# Designing a minibinder against Rv1816

The target is Rv1816, a helix-turn-helix transcriptional regulator from Mycobacterium tuberculosis. Its binding site spans helices and adjoining loops, with many aspartates and alanines.

Target sequence: MCQTCRVGKRRDAREQIEAKIVELGRRQLLDHGAAGLSLRAIARNLGMVSSAVYRYVSSRDELLTLLLVDAYSDLADTVDRARDDTVADSWSDDVIAIARAVRGWAVTNPARWALLYGSPVPGYHAPPDRTAGVATRVVGAFFDAIAAGIATGDIRLTDDVAPQPMSSDFEKIRQEFGFPGDDRVVTKCFLLWAGVVGAISLEVFGQYGADMLTDPGVVFDAQTRLLVAVLAEH

Starting binder, 70 residues: GLAEKIAALIAEYEAAVAEITAKYEAIVGTGEVTEEDEYEYRRQLRKARLMFFAFLKKIFRDHEEEVAAQ

Predicted structure:
Amino acid sequence: MCQTCRVGKRRDAREQIEAKIVELGRRQLLDHGAAGLSLRAIARNLGMVSSAVYRYVSSRDELLTLLLVDAYSDLADTVDRARDDTVADSWSDDVIAIARAVRGWAVTNPARWALLYGSPVPGYHAPPDRTAGVATRVVGAFFDAIAAGIATGDIRLTDDVAPQPMSSDFEKIRQEFGFPGDDRVVTKCFLLWAGVVGAISLEVFGQYGADMLTDPGVVFDAQTRLLVAVLAEH
Amino acid sequence: GLAEKIAALIAEYEAAVAEITAKYEAIVGTGEVTEEDEYEYRRQLRKARLMFFAFLKKIFRDHEEEVAAQ
């Protein structure tokens, strides 16, 4: 064991404790939802006095922020791995791969899906400087796939250059993501995202009921192909 | 020809990867590499790969259309 490994020991130990706190928080989300988060219960589980856990996580809001970042990161990493494993050779297949990976994660992580895309947690406001980067990774993946379709001409830009009421907002979005689409294509990207999140949420939150669909994944795939068709529509 | 178009595409891809890698190596050289920097590096490499395959498919599609028009 080299000397440099020992020099990093203190940070590794703190990081290990924070990781255990986040793991226990994930279990609380599963068992009780966000309303049931309790740093005191986490401290008991770790064998700590309650005051000691606050040295690592200063408040329930901080625990929520850590759980939010953890969930967004895990979702985005899962999407990235699935894209790397699939190695799609078209923009549309890449869009489908991203959507499937998001659904797969949500189905196996319903409590964390609820944290990300469910009802707001009363009184909690996610700090943008900590959350925005990870929160936009999946949307960025969709934009990157669609950009390839624009570059080859499979997704045609419109000749209509008239400004719309949302044009200044869409320009900020284009700049944030380096996205070459016009306002019409950006609108279609909003539709894609709403469709993916909405379809997954209806499934995960039980809105189809237990017996409505034999294979919700087949329905989701069909919905995703329709959304891709809207993007390719001239 | 077809071989020349594919060779040009490969060269473009290799140049893009080299530029992306050089930018990341410059950040590594500062000693201030963040998780966000590593994510952006991997994202840019994925974008380059996706562009490469998209244009490769277009090259073959355009060639098939050219042959069919003869």

The binder meets the site with its second helix, where all the mutations below lie. Each mutation's effect is inferred from a prediction, so structures and outcomes alike are computed, not measured. Every design is made from, and compared with, the best so far, called the parent sequence. Mutations carry forward only where stated.

## Y39D+F55I

Binder Y39 rests against target R137, and binder F55 against target A151 and T152. What happens when they become aspartate and isoleucine?

Result: The pair is predicted to be harmful. D39 forms a salt bridge with R137 but lies near the like-charged target D77, I55 only grazes A151, and the binder shifts. Charge repulsion or the loss of either ring could be responsible.

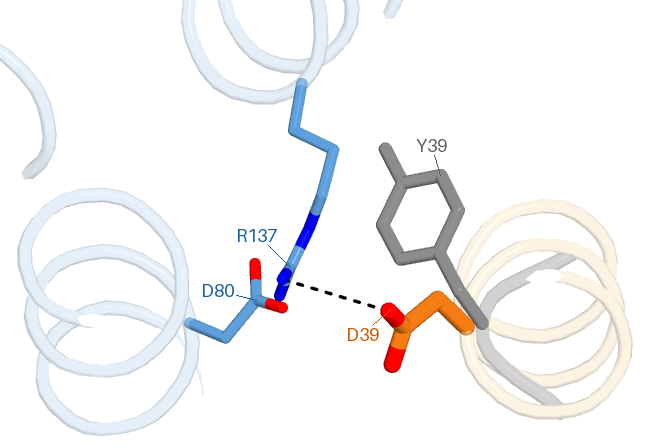
Y39D beside target D80 and R137, with the old side chain gray, the new one orange and target residues blue. Dashes in these pictures mark polar contacts in a single prediction; the description keeps to bonds found in a majority of the models.

## R49N

Binder R49 forms a salt bridge with target D84. How does a shorter, uncharged asparagine fare?

Result: The mutation is predicted to be neutral. N49 makes no lasting contact with the target, but binder R42 gains a salt bridge with target D80, which may compensate.

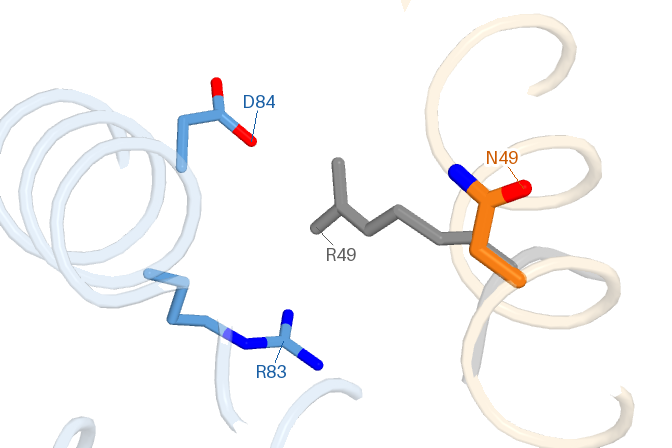
R49N with target R83 and D84.

## F55Y

Binder F55 covers target A151 and T152. What does adding a hydroxyl to its ring do?

Result: Tyrosine is predicted to be tolerated, with no gain. The binder shifts, and Y55 stays against A151 while leaving T152. An aromatic ring on A151 may be enough here.

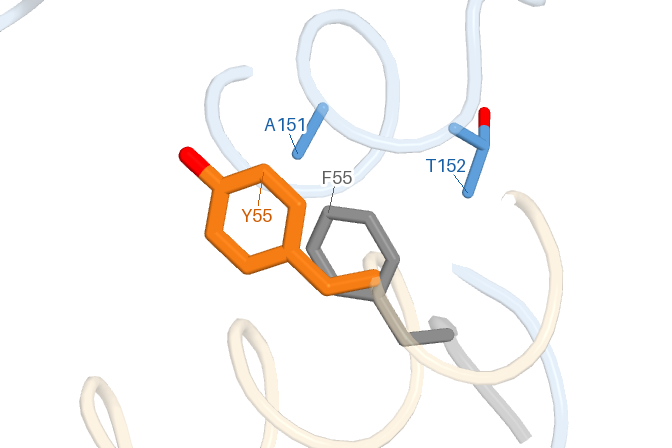
F55Y with target A151 and T152.

## Y39Q+R61K

Binder Y39 lies against target R137, and binder R61 pairs with target D154. What if glutamine and lysine replace them?

Result: Together they are predicted to be harmless. Each new side chain only brushes its old partner, while binder E35 gains contact with target C5. Neither original interaction appears indispensable.

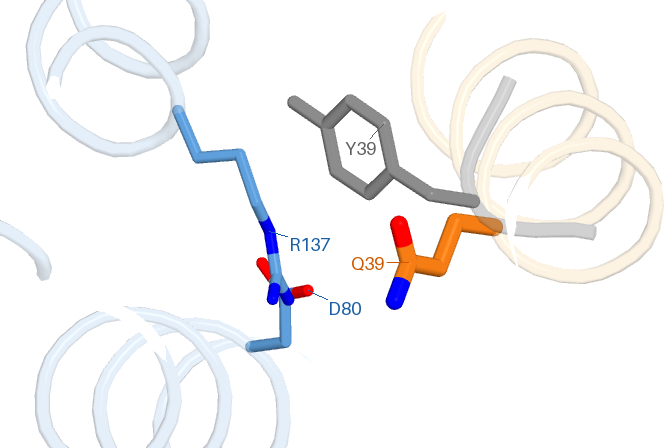
Y39Q with target D80 and R137.

## M51F

Binder M51 sits on target A148 and A151. How does phenylalanine compare?

Result: This design comes out ahead in the prediction, and M51F joins the parent sequence. F51 keeps both contacts and also reaches target A147. Alanines have tiny nonpolar side chains, leaving a shallow surface that a broad ring may cover more fully than methionine does.

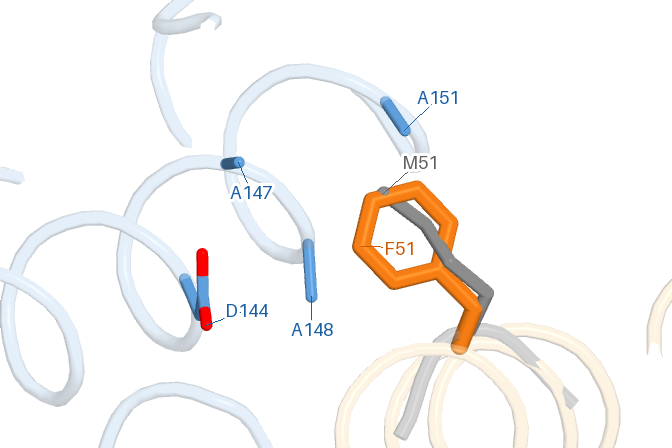
M51F with target D144, A147, A148 and A151.

## E36S

Binder E36 has no consistent partner on the target. What follows from changing it to serine?

Result: The change is predicted to be neutral. S36 finds no partner either, which probably explains why removing the charge matters so little.

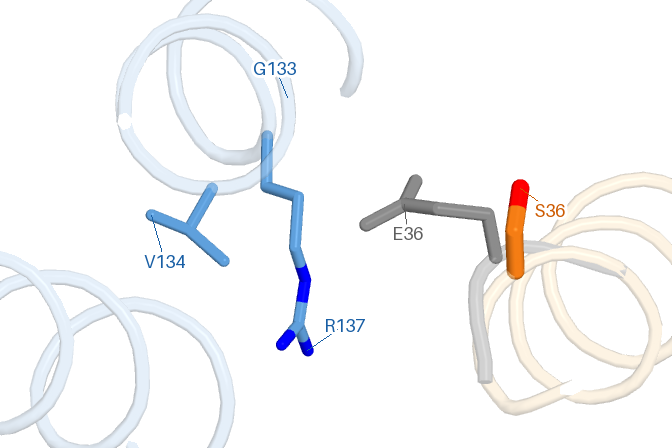
E36S with target G133, V134 and R137.

## F55T

The ring of binder F55 lies across target A151 and T152. What happens with a small, polar threonine instead?

Result: The mutation is predicted to be severely damaging. T55 scarcely reaches T152, the binder moves, and its F51 comes off target A147 and A148. Since tyrosine is tolerated, a large ring at position 55 probably helps seat this stretch of helix.

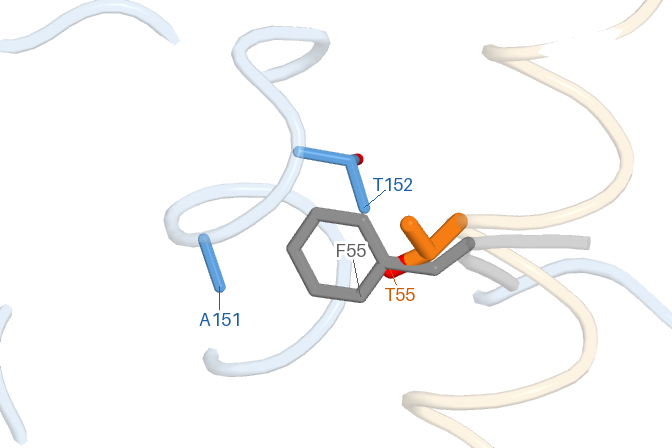
F55T with target A151 and T152.

## K47I+R61N

Binder K47 lies against target D144 and forms a salt bridge with it, while binder R61 bridges to target D154. What if both lose their charge?

Result: The combination is predicted to be deleterious. I47 still touches D144, but both salt bridges disappear, and binder L50 loses target A145 and A148. Lost charge pairing and looser nonpolar packing are plausible causes, though neither mutation is tested alone.

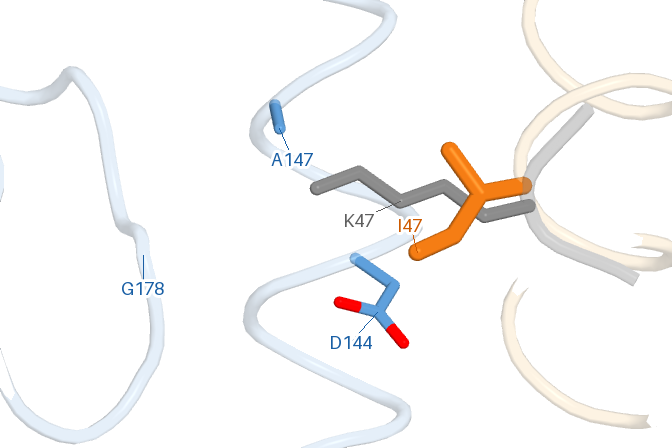
K47I with target D144, A147 and G178.

## A54S

Binder A54 makes only glancing contact with target D89, A148 and T152. What does serine do here?

Result: Serine is predicted to be beneficial, and A54S joins M51F in the parent sequence. S54 hydrogen-bonds to the backbone of target W91, and binder L50 now contacts W91 too. The hydroxyl seems to supply a polar anchor while adding little bulk.

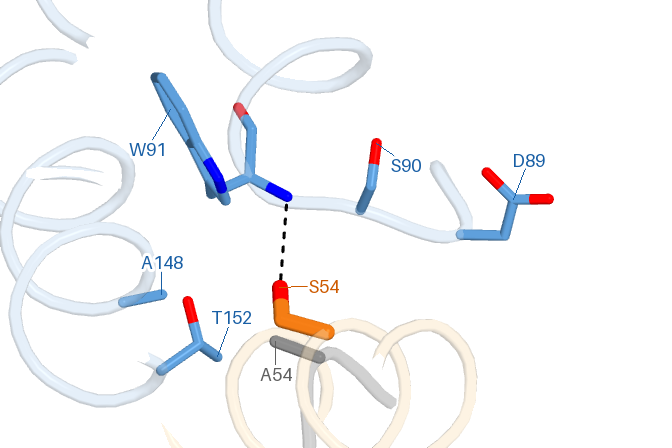
A54S with target D89, S90, W91, A148 and T152.

## R61A

Binder R61 has a salt bridge to target D154. What is the effect of trimming it to alanine?

Result: The trim is predicted to be harmless. The bridge is gone, while binder K58 gains a hydrogen bond to the backbone of target T152. R61 thus looks dispensable, which points toward K47I as the trouble in K47I+R61N without proving it.

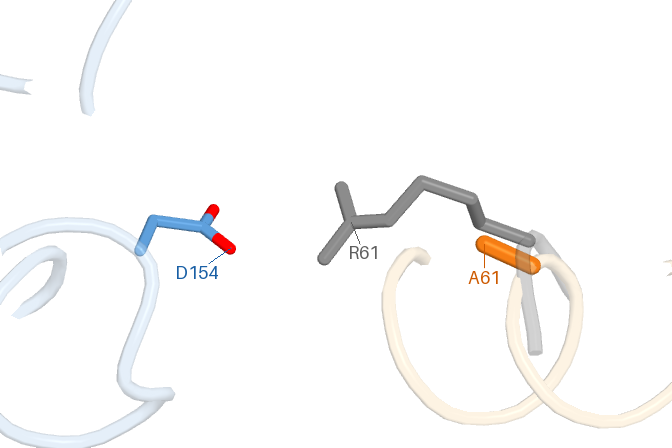
R61A with target D154.

## K58Y

Binder K58 leans on target T152. How does tyrosine do in its place?

Result: The design comes out behind in the prediction. Y58 hardly meets T152, although new contacts appear elsewhere, including a salt bridge from binder R42 to target D84. A flexible lysine may settle against T152 more readily than a rigid ring, and its charge may suit this acidic site.

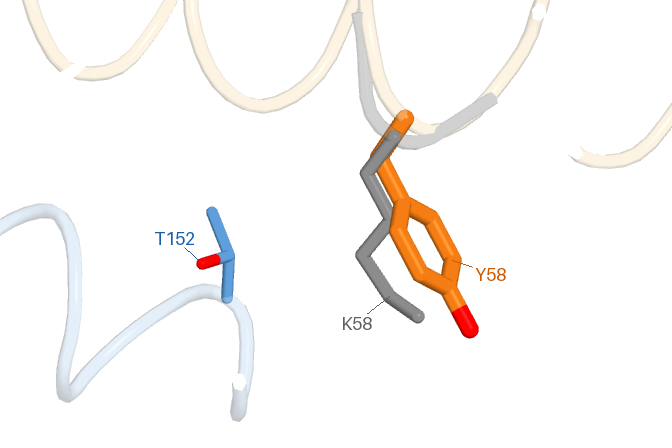
K58Y with target T152.

## F51M

Binder F51 spans target A147, A148 and A151. With S54 now present, what does returning to methionine do?

Result: The reversal is predicted to be neutral, and F51 stays. M51 gives up A147, while binder V33 and E38 gain contact with target V7. Phenylalanine's earlier advantage apparently depends on the surrounding sequence, and the new contacts may offset its loss.

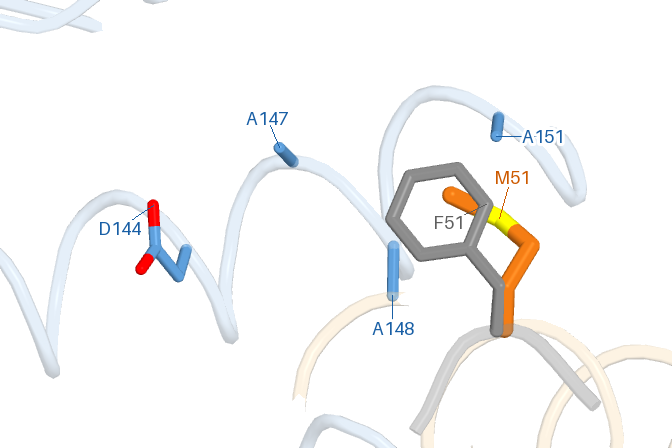
F51M with target D144, A147, A148 and A151.

## Y39D

Binder Y39 still rests on target R137. What happens when aspartate is introduced on its own?

Result: It is predicted to be highly deleterious, and the binder can no longer be placed reliably on the target. Glutamine is tolerated here in Y39Q+R61K, so negative charge near the target's aspartates is a likelier cause than loss of the ring, but there are no trustworthy contacts to confirm this.

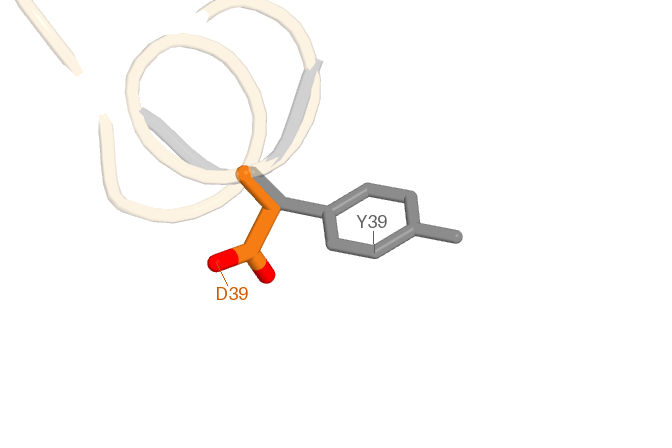
Y39D, with the old binder overlaid on the new pose and no target residues drawn.

## R49E

Binder R49 pairs with target D84 and now also touches target V87. What does reversing its charge do?

Result: Glutamate is predicted to be harmful. E49 loses the salt bridge and only skims V87, and binder L50 parts from target W91. Because asparagine also loses the bridge yet is neutral, the likely problem is placing an acid near D84.

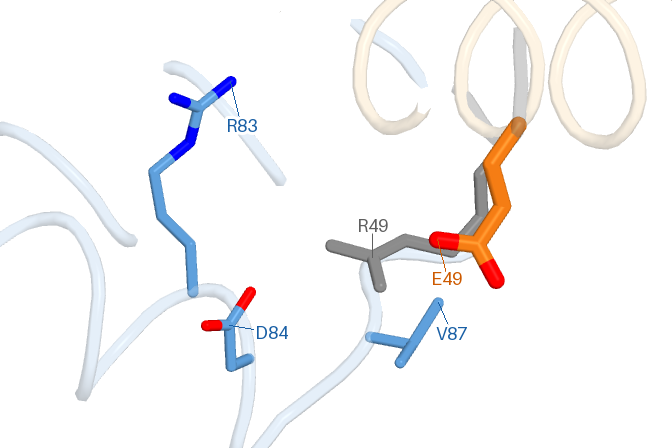
R49E with target R83, D84 and V87.

## F51M+S54T

Binder F51 covers target A147, A148 and A151, and binder S54 bonds to the backbone of target W91. How do methionine and threonine fare together?

Result: The pair is predicted to be tolerated, and the parent sequence is unchanged. M51 again loses A147. T54 preserves the hydrogen bond and adds contact with target W91, A148 and T152, so the main interactions appear to survive.

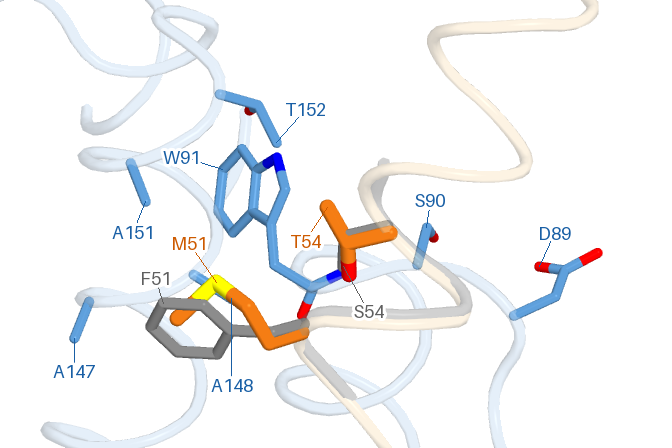
F51M+S54T with target residues including W91, A147, A148, A151 and T152.

## S54T

Binder S54 hydrogen-bonds to the backbone of target W91. What does threonine do with F51 left in place?

Result: The design comes out level in the prediction, so serine stays. T54 makes the same bond and fits against target W91, A148 and T152. The shared hydroxyl seems to matter more than the extra methyl group.

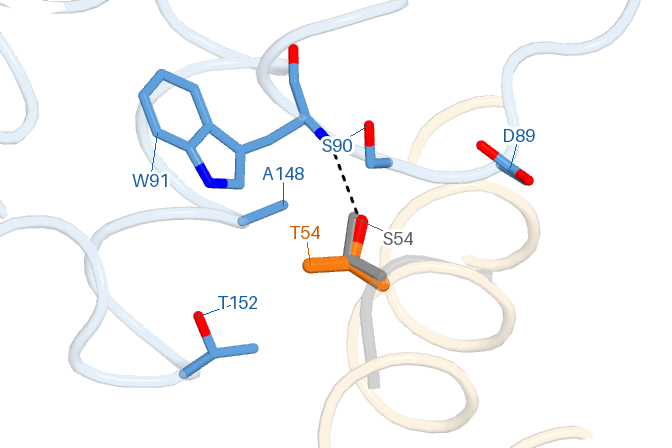
S54T with target D89, S90, W91, A148 and T152.

## Y39W+F53H

Binder Y39 contacts target R137, and binder F53 contacts target loop residues V87 and D89. What if they become tryptophan and histidine?

Result: The pair is predicted to be advantageous, and both enter the parent sequence. W39 remains on R137, while H53 keeps D89 but leaves V87. A larger ring may suit the arginine, and a polar ring the aspartate. No new contact explains the gain, however, and neither mutation can be credited alone.

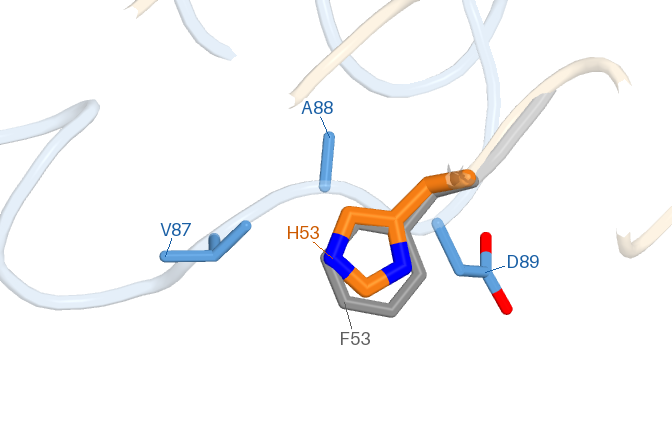
F53H with target V87, A88 and D89.

## S54H

Binder S54 offers its hydroxyl to the backbone of target W91. What happens with histidine there?

Result: This design comes out far behind in the prediction. H54 hydrogen-bonds instead to target D154 and the backbone of T152. The binder shifts, separating its W39 from target R137 and its R46 from target D80. As alanine, serine and threonine are all accommodated, the ring is probably too large for the space beside W91.

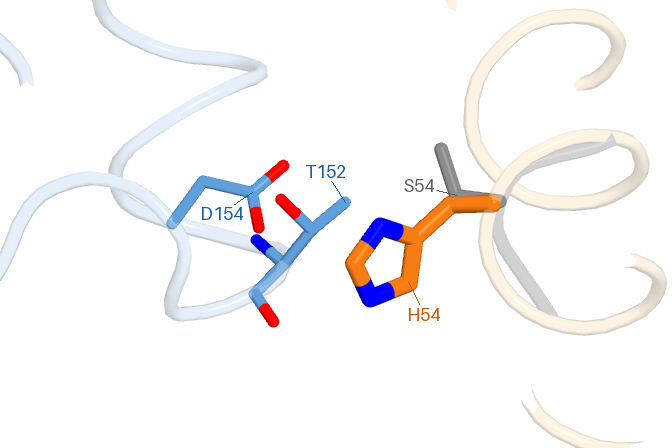
S54H with target T152 and D154, the old binder overlaid on the new pose.

## The final design

The best design carries Y39W+M51F+F53H+A54S. It comes out far ahead of the starting binder in the prediction, and its interface is modelled with confidence.

Final sequence: GLAEKIAALIAEYEAAVAEITAKYEAIVGTGEVTEEDEWEYRRQLRKARLFFHSFLKKIFRDHEEEVAAQ

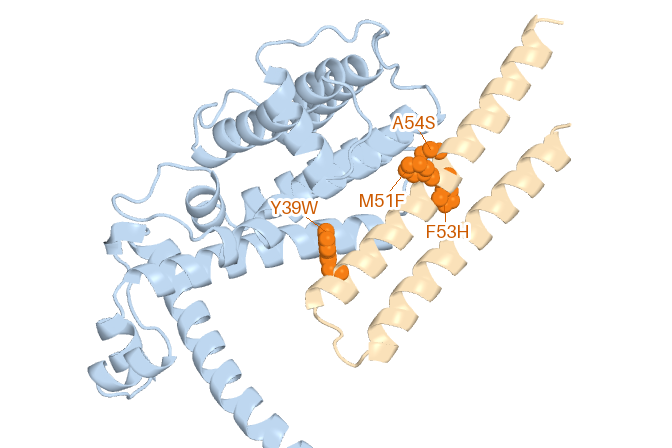
The final complex, with the target pale blue, the binder pale orange and side chains that differ from the start as orange spheres.

## What does this target want from a binder?

The predictions favor a helix with a nonpolar center, where binder L50, F51 and F55 cover the target's alanine-rich surface from A145 to T152. Position 55 does best with an aromatic ring, while 51 takes phenylalanine or, in some settings, methionine. Among them, position 54 favors a small hydroxyl side chain, serine or threonine, that reaches the backbone of target W91. Tryptophan at 39, against target R137, and histidine at 53, against target D89, are favored as a pair.

Around this center, positive binder residues meet target aspartates: R43 and K47 at D144, R46 at D80 and D84, and R49 at D84. Binder R43, R46 and L50 are never mutated, so their roles rest on modelled contacts alone. The salt bridges from positions 49 and 61 can each be spared.

The predictions argue against acids at binder positions 39 and 49, a bulky ring at 54, threonine at 55, tyrosine in place of K58, and removing the charges at 47 and 61 together.